# Side-chain preferences of a nanobody modelled against a BolA family regulator

The target is a BolA family transcriptional regulator, and the binder is a 119-residue nanobody. The site lies across the target's β-strands and extends onto an adjoining loop and helical segments. Structures and outcomes are computed rather than measured, with every effect resting on a model's assessment of the predicted interface.

Target sequence: MNADTIRELIQSGLPGADVRVLGDDGAHFEAVVIAPQFTGRSLVQRHQQVYACLGERMRAEIHALQLRTLSPEEVHKPS

Starting nanobody: QVQLVESGGGLVQAGGSLRLSCAASGYPFSDLVMGWYRQAPGKERELVAGIGAFSGTTYYADSVKGRFTISRDNAKNTVYLQMNSLKPEDTAVYYCAAVPISLTLRSYWGQGTQVTVSS

The two are predicted to dock like this:
């Protein structure tokens, strides 16, 4: 499992999203996902959408995945 | 560090058009989520339009949909805002904004360019 595979799965499952995945050690991954589909959704709902892109089997294999999920409106806000 | 330089602002009659440009440097342009914001006197800065880094997906505030078009030219490291059918309510300082897709998601801003729409 590598970062490019995770990125491709997320992009395929969330059309129009900007996705960056880091973690070339094959064990610990961090992903930034900016998607219009996240507008009005809770953090839990957004993470569930991302995990759905990876499938149940792949979600179990990606044990250490940190997620930053934003809607387009949130990208330029101070946090 | 991301440096942003806006141009193209000015005075225009209602119903007219302007095209804003924003040249970016200091960071790989293809990794930047780009946007245009505006601030009228006495108002908070508001998002006008945004464009994704990799996806090219666009977003528009409801007040400008159908009139404004955001685009990017990665060969020129430049984002554009085509503003058509301008109204006096569009009068504001327009700011270019950039966010590198990274874990920090920090915003970088230009100095702004004035757009004034006379009736």
């Amino acid at each position: 499992m590598n970062a490019d595979t995770i990125r491709e799965l997320i992009q395929s499952g969330l059309p129009g999203a900007d996705v960056r995945v880091l973690g070339d050690d094959g064990a610990h991954f961090e992903a930034v996902v900016i998607a219009p589909q996240f507008t009005g959704r809770s953090l839990v709902q957004r993470h569930q959408q991302v995990y759905a892109c990876l499938g149940e089997r792949m979600r179990a294999e990606i044990h250490a995945l940190q997620l930053r999920t934003l809607s387009p409106e949130e990208v330029h806000k101070p946090s | 560090q991301v440096q942003l330089v806006e141009s193209g602002g000015g005075l225009v009659q209602a119903g007219g058009s302007l095209r804003l440009s924003c040249a970016a440097s200091g960071y790989p342009f293809s990794d930047l989520v780009m946007g245009w914001y505006r601030q009228a006197p006495g108002k908070e800065r508001e998002l006008v339009a945004g464009i994704g880094a990799f996806s090219g997906t666009t977003y528009y505030a409801d007040s400008v949909k159908g009139r404004f078009t955001i685009s990017r030219d990665n060969a020129k490291n430049t984002v554009y805002l085509q503003m058509n059918s301008l109204k006096p309510e569009d009068t504001a300082v327009y700011y270019c904004a950039a966010v590198p897709i990274s874990l920090t998601l920090r915003s970088y801003w230009g100095q702004g360019t004035q757009v004034t729409v006379s009736s």

Residues are numbered sequentially along each chain, not by an antibody scheme. Initially, the binder's CDR2 loop lies beside target Gly16 and Asp18, CDR1 reaches target Arg20 and Val75, and CDR3 crosses the strands toward target His76. Every swap is made in the binder and judged against the template, the best design so far, beginning with the starting nanobody.

## Round 1

This round puts glutamate in place of Asp31, isoleucine in place of Thr57 and isoleucine in place of Leu105. Asp31 forms a salt bridge with target Arg20, Thr57 hydrogen-bonds to the target's Gly16 backbone, and Leu105 rests on target Val32, Arg68 and Leu70.

What the swaps do is sharply reduce predicted binding. The model cannot place the nanobody reliably, so the cause remains unassigned.

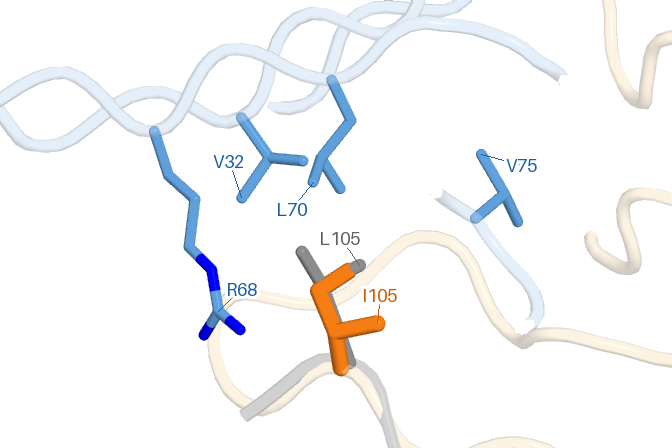
Isoleucine (orange) in place of Leu105 (gray), with target Val32, Arg68, Leu70 and Val75 (blue). Only one of the repeated predictions is pictured each time, with dashes for its possible hydrogen bonds; the description keeps to bonds found in a majority of the models.

## Round 2

Glutamine stands in place of Asp31, arginine in place of Gly52 and histidine in place of Ala97. Besides the Asp31 salt bridge, Gly52 grazes target Asp18 and Ala97 meets target His76.

Set against the template, the variant's predicted binding is far inferior. No dependable binding arrangement emerges, leaving no contacts to explain the loss.

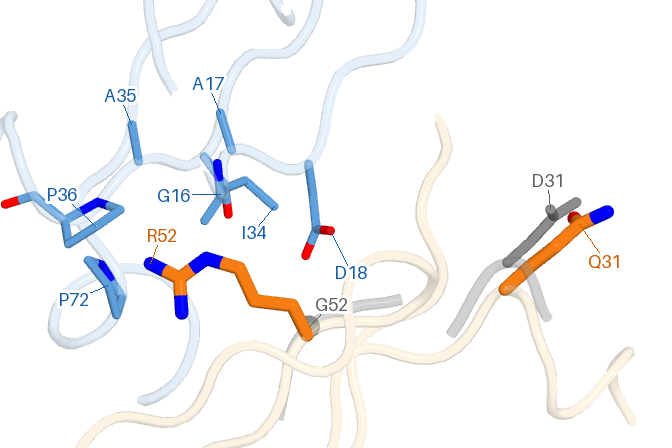
Arginine in place of Gly52 and glutamine in place of Asp31, with target Gly16, Asp18 and Ile34.

## Round 3

The swaps are tryptophan in place of Tyr59, methionine in place of Ile101 and phenylalanine in place of Leu103. The old side chains touch, respectively, target Pro72 and Glu73; Asp18, Arg20 and Ile34; and Leu22 and Glu30.

Per the model, the combination probably enhances recognition, and it becomes the template. Trp59 keeps only target Pro72. Met101 adds target Val19 and Val32 and a backbone hydrogen bond with Arg20. Phe103 spreads over target Glu30 to Val32 and Gln66 to Arg68, retaining a backbone bond with Arg68. Fuller coverage of the strands plausibly helps, although no swap is isolated.

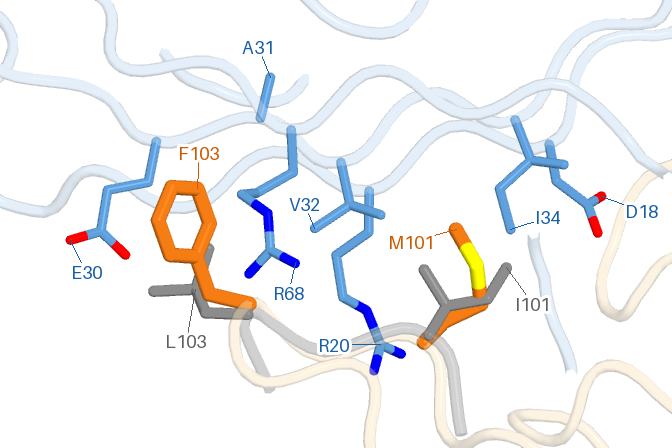
Methionine in place of Ile101 and phenylalanine in place of Leu103, with target Arg20, Val32, Ile34 and Arg68.

## Round 4

Asparagine goes in place of both Val33 and Ser55, and phenylalanine in place of Val99. Both valines contact target Val75 and His76, while Ser55 hydrogen-bonds to target Gly16 and Asp18.

The effect is to reduce predicted binding. Asn33 bonds to target Asp18, Asn55 bonds to the target's Ala17 backbone, and Phe99 reaches across the strands. Binder Phe54 and Thr57 lose contacts, suggesting that the new interactions unseat CDR2.

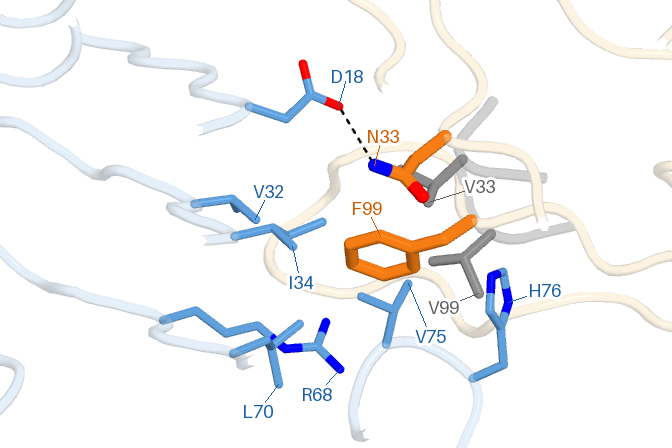
Phenylalanine in place of Val99 and asparagine in place of Val33, with target Asp18, Ile34, Val75 and His76.

## Round 5

Here methionine is in place of Ser55, aspartate in place of Thr104 and proline in place of Ser107. Ser55 bonds to target Gly16 and Asp18, Thr104 skims target Arg68, and Ser107 now bonds to the target's Lys77 backbone.

The variant's computed binding is superior, and it becomes the template. Met55 lies against target Gln11 and Gly16, keeping the backbone bond with Asp18. Pro107 rests on target His76, while Asp104 stays peripheral. Nonpolar packing may outweigh the lost hydrogen bonds, which compete with water.

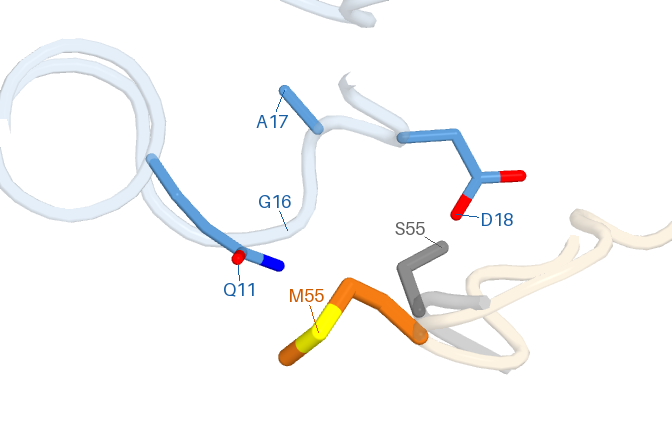
Methionine in place of Ser55, with target Gln11, Gly16, Ala17 and Asp18.

## Round 6

This round has aspartate in place of Met55, threonine in place of Gly56 and tyrosine in place of Ser102. Met55 covers target Gln11 and Gly16; the others only brush target Asp18 and Val32, respectively.

According to the model, these swaps probably impair recognition. Thr56 finds no stable partner, and Tyr102 meets target Arg20. Asp55 forms a salt bridge with target Arg7 but sits near the negatively charged Asp18, where repulsion may cancel the benefit.

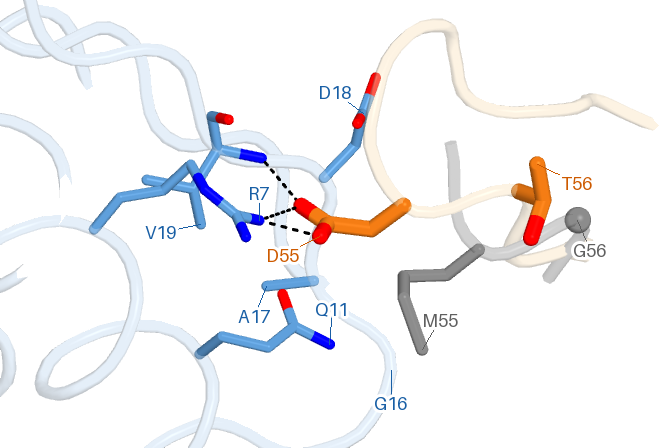
Aspartate in place of Met55 and threonine in place of Gly56, with target Arg7, Gln11 and Asp18.

## Round 7

Serine is tried in place of Gly35, proline in place of Gly52 and isoleucine in place of Thr57. The glycines lightly touch target His76 and Asp18, respectively, and Thr57 bonds to target Gly16.

Together they greatly reduce predicted binding. Ser35 bonds to target His76 and Pro52 meets target Asp18, but Ile57 touches target Gly16 without a hydrogen bond. Binder Phe54 and Met55 also lose contacts, perhaps because proline distorts CDR2.

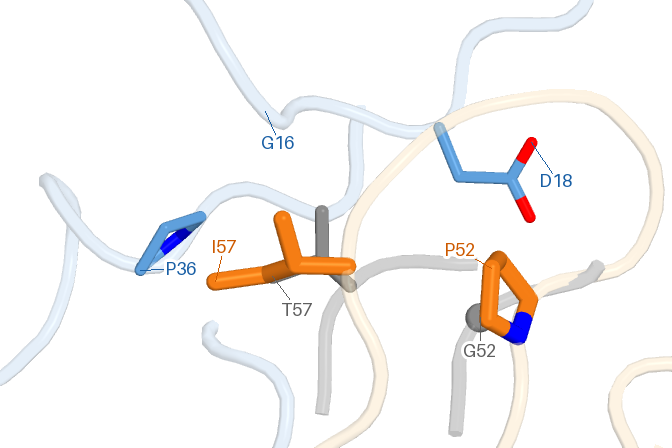
Isoleucine in place of Thr57 and proline in place of Gly52, with target Gly16, Asp18 and Pro36.

## Round 8

The only swap is leucine in place of Asp31, the salt-bridge partner of target Arg20.

Predicted binding is about indistinguishable from that of the template, which is retained. Leu31 leans on target Arg20 instead. The salt bridge therefore appears dispensable, making it an unlikely explanation for rounds 1 and 2.

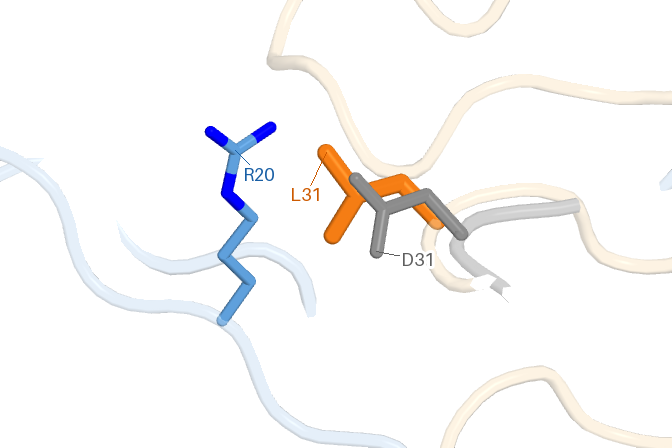
Leucine in place of Asp31, with target Arg20.

## Round 9

Tyrosine goes in place of both Ala97 and Leu105, and valine in place of Pro107. Ala97 and Pro107 contact target His76, while Leu105 covers target Val32, Arg68 and Leu70.

Per the model, recognition is probably severely impaired. Tyr97 bonds to target His76, Tyr105 shifts from target Val32 and Arg68 toward Glu74, Val75 and Pro78, and Val107 also moves to target Pro78. The added bulk seems to rearrange the fit around target His76.

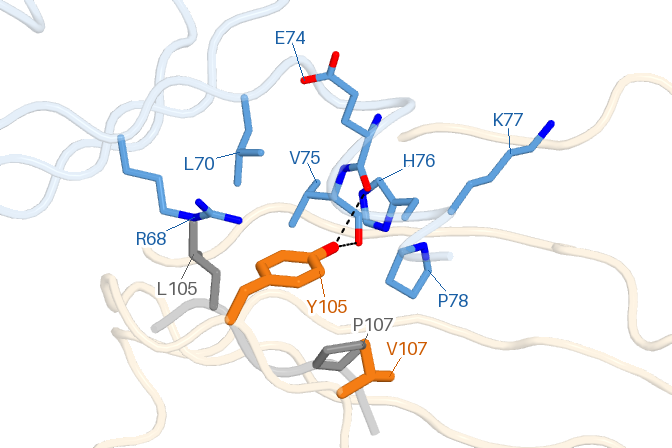
Tyrosine in place of Leu105 and valine in place of Pro107, with target Leu70, Val75, His76 and Pro78.

## Round 10

Serine returns in place of Met55 and tyrosine in place of Trp59, with aspartate in place of Pro107. The outgoing residues touch target Gln11 and Gly16, Pro72, and His76, respectively.

What this does is lower predicted binding. Ser55 and Tyr59 recover their original contacts, but Asp107 hardly reaches target His76, and binder Val33 and Tyr37 lose their hydrogen bonds to it. Reduced packing at 55 and 107 may both contribute.

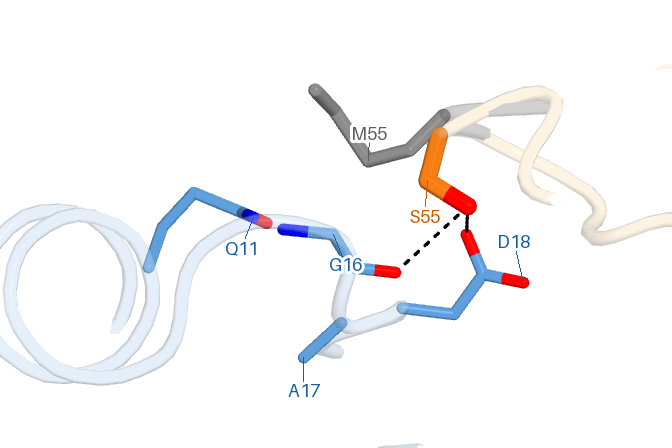
Serine in place of Met55, with target Gln11, Gly16 and Asp18.

## Round 11

Tryptophan is placed in place of Phe54, which lies along target Asp18, Val19 and Arg20.

Against the template, computed binding is far inferior. Trp54 keeps the backbone bond with target Asp18 but packs only against Val19 and Arg20. The larger ring may fit poorly, though this modest contact change hardly explains so large a loss.

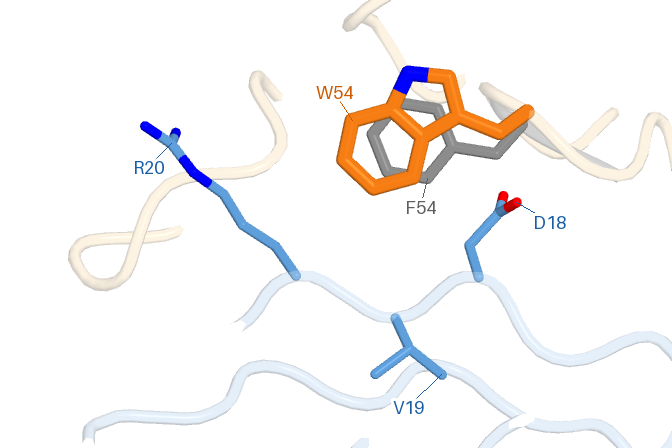
Tryptophan in place of Phe54, with target Asp18, Val19 and Arg20.

## Round 12

The swaps are glutamine in place of Gly35 and phenylalanine in place of both Trp59 and Pro107. Gly35 grazes target His76, Pro107 rests on it, and Trp59 meets target Pro72.

The model suggests impaired recognition. Gln35 makes only glancing contacts, Phe59 shifts to target Glu73, and Phe107 touches target Val75 and His76. Binder Val33 and Ala97 lose contacts with that segment, which the larger residues may displace.

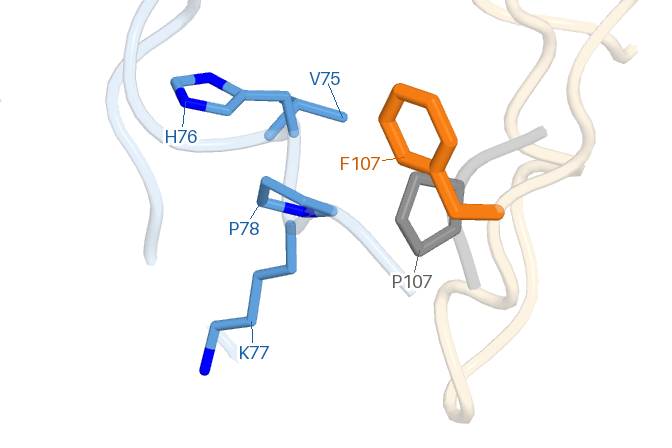
Phenylalanine in place of Pro107, with target Val75, His76, Lys77 and Pro78.

## Round 13

This round puts tryptophan in place of Ala53, which forms a backbone hydrogen bond with target Asp18.

The swap sharply reduces predicted binding. Trp53 keeps the bond and reaches target Val19 and Arg20, but binder Phe54 and Met101 lose their packing on target Asp18. The ring apparently intrudes on space its neighbours use.

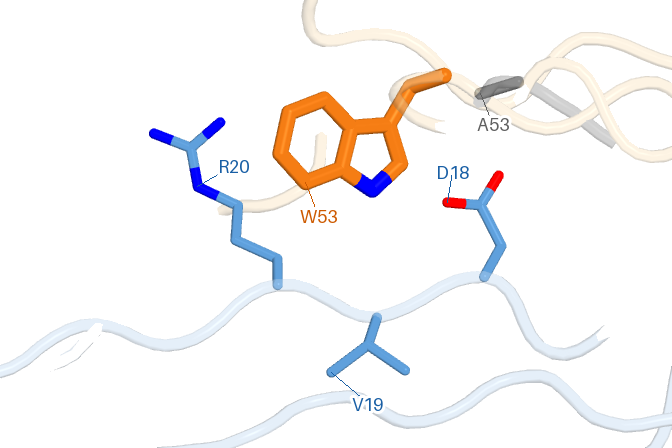
Tryptophan in place of Ala53, with target Asp18, Val19 and Arg20.

## Round 14

Leucine stands in place of Gly52, which scarcely reaches target Asp18.

The variant's predicted binding is superior, and it becomes the template. Leu52 nestles against target Ala17, Asp18 and Ile34, while binder Met55 gains target Ala17 and Trp59 gains target Val75. Leucine probably fills a gap without the charge of arginine or the backbone constraint of proline, both tried only in combinations.

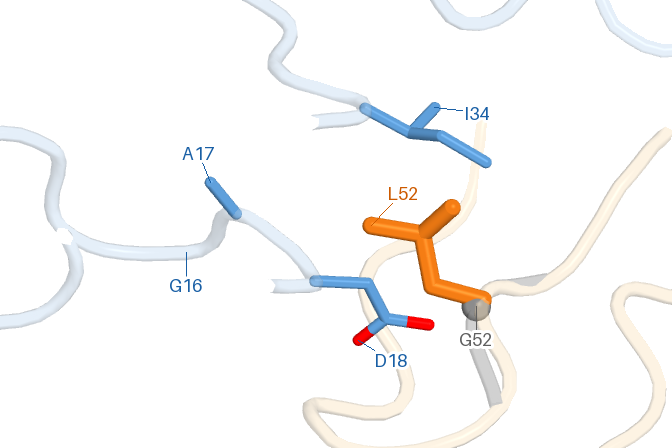
Leucine in place of Gly52, with target Ala17, Asp18 and Ile34.

## Round 15

Aspartate goes in place of Tyr27, tyrosine in place of Phe103 and asparagine in place of Asp104. Phe103 lies across the target's strands, whereas Tyr27 and Asp104 only skim target Arg20 and Arg68, respectively.

Per the model, recognition is probably left intact, and the template stays. Tyr103 keeps most of the packing and the backbone bond with target Arg68, so either ring seems adequate. Asp27 and Asn104 contribute little contact.

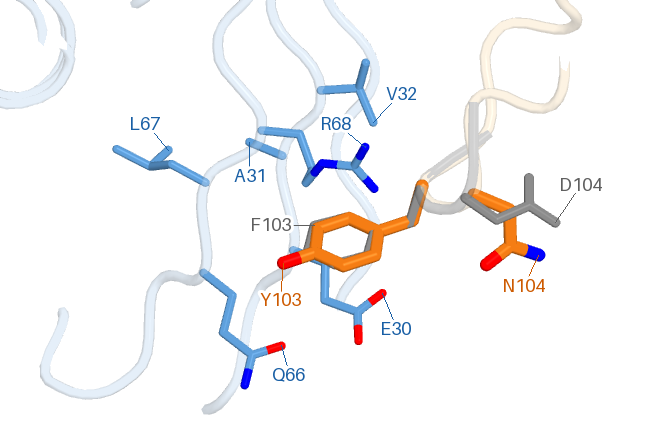
Tyrosine in place of Phe103 and asparagine in place of Asp104, with target Glu30, Val32, Gln66 and Arg68.

## Round 16

Here lysine is in place of Thr57, leucine in place of Val99 and phenylalanine in place of Pro107. Thr57 bonds to target Gly16, Val99 contacts target Val75 and His76, and Pro107 meets the same histidine.

The result is much weaker predicted binding. Lys57 moves to target Pro36, Leu99 keeps only target Val75, and Phe107 touches target Val75 and His76. Disturbing both ends of the site may explain the loss.

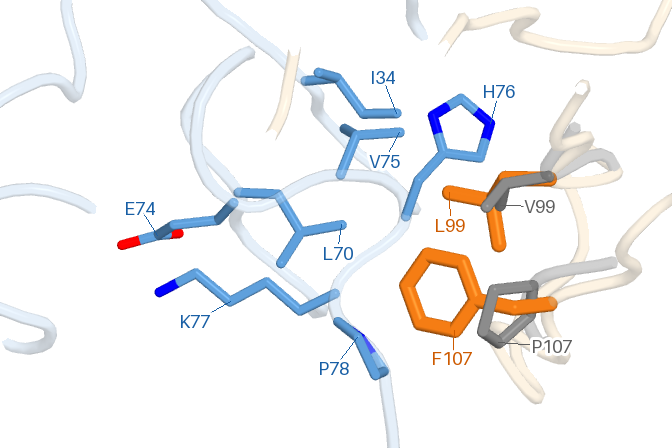
Leucine in place of Val99 and phenylalanine in place of Pro107, with target Leu70, Val75 and His76.

## Round 17

Asparagine is tried in place of Met55, which covers target Gln11, Gly16 and Ala17.

Computed binding is inferior to the template's. Asn55 bonds to the target backbone at Gly16 and Ala17 but no longer packs against Gln11 or Ala17. This isolated swap supports the inference from serine and aspartate that a longer, nonpolar side chain suits this position.

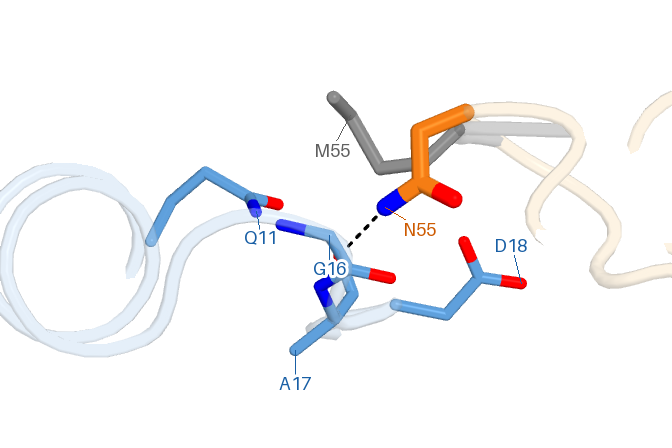
Asparagine in place of Met55, with target Gln11, Gly16, Ala17 and Asp18.

## Round 18

The swap is alanine in place of Pro100, which has no persistent target contact.

The model indicates essentially unchanged recognition, and the template is kept. Ala100 likewise stays clear of the target, suggesting that CDR3 does not need proline's rigidity here.

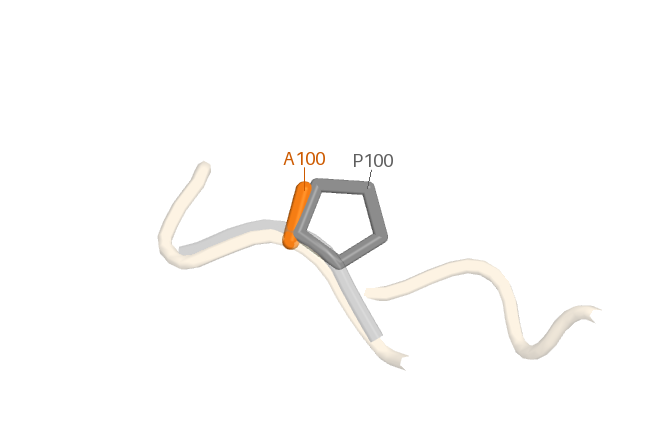
Alanine in place of Pro100, with no target residue near enough to be drawn.

## Round 19

This round has lysine in place of Met34, threonine in place of Gly35 and proline in place of Thr57. Met34 and Gly35 graze target His76, and Thr57 bonds to target Gly16.

These swaps greatly reduce predicted binding. Lys34 and Thr35 make no lasting contact, and Pro57 touches target Gly16 without bonding. That lost bond may matter, as may a charge at position 34, which normally faces the nanobody's core.

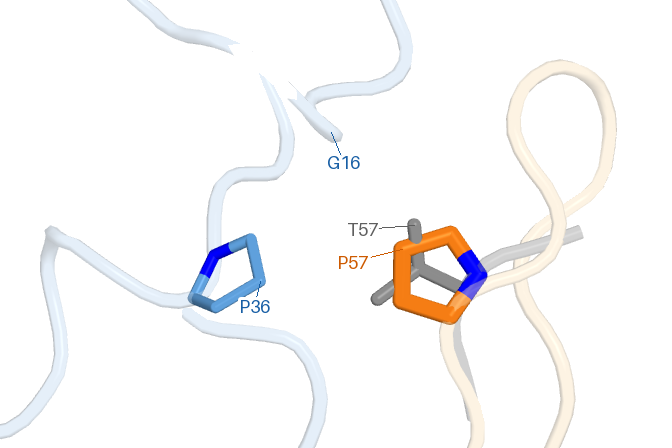
Proline in place of Thr57, with target Gly16 and Pro36.

## What the target favors

The best design is the template from round 14, carrying Leu52, Met55, Trp59, Met101, Phe103, Asp104 and Pro107. Its interface is modelled confidently, and its predicted binding is far better than the starting nanobody's.

Final sequence: QVQLVESGGGLVQAGGSLRLSCAASGYPFSDLVMGWYRQAPGKERELVAGILAFMGTTWYADSVKGRFTISRDNAKNTVYLQMNSLKPEDTAVYYCAAVPMSFDLRPYWGQGTQVTVSS

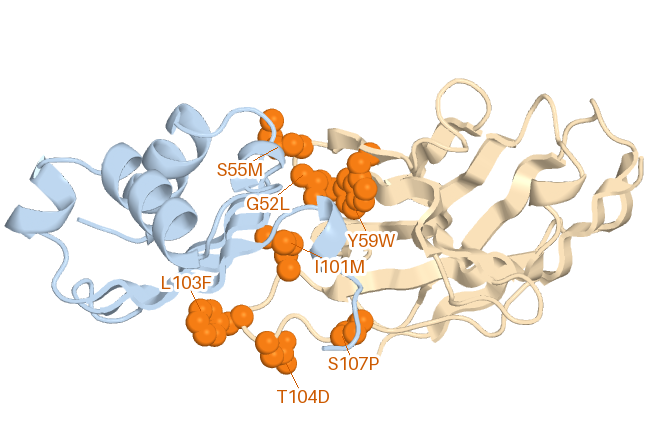
The final complex, with the target pale blue, the binder pale orange and side chains that differ from the start as orange spheres.

The predictions favor nonpolar packing around backbone hydrogen bonds. Beside target Gly16 to Arg20, single swaps support leucine at binder position 52 and methionine at 55, and prefer Ala53 and Phe54 to tryptophan. Every variant lacking Thr57 fares far worse, although always with other changes.

Across the target's strands, the favored set is flexible Met101, phenylalanine or tyrosine at 103, and Leu105. Toward target Pro72, Val75 and His76, it is Trp59 and Tyr37 alongside compact Val33, Gly35, Ala97, Val99 and Pro107. These preferences rest on combined swaps or modelled contacts alone. Binder positions 27, 31, 100 and 104 tolerate the changes made in rounds 8, 15 and 18.

The predictions argue against short polar residues at 55, tryptophan at 53 or 54, and crowding around target His76. A new hydrogen bond or salt bridge appears to be a poor trade when it displaces existing packing.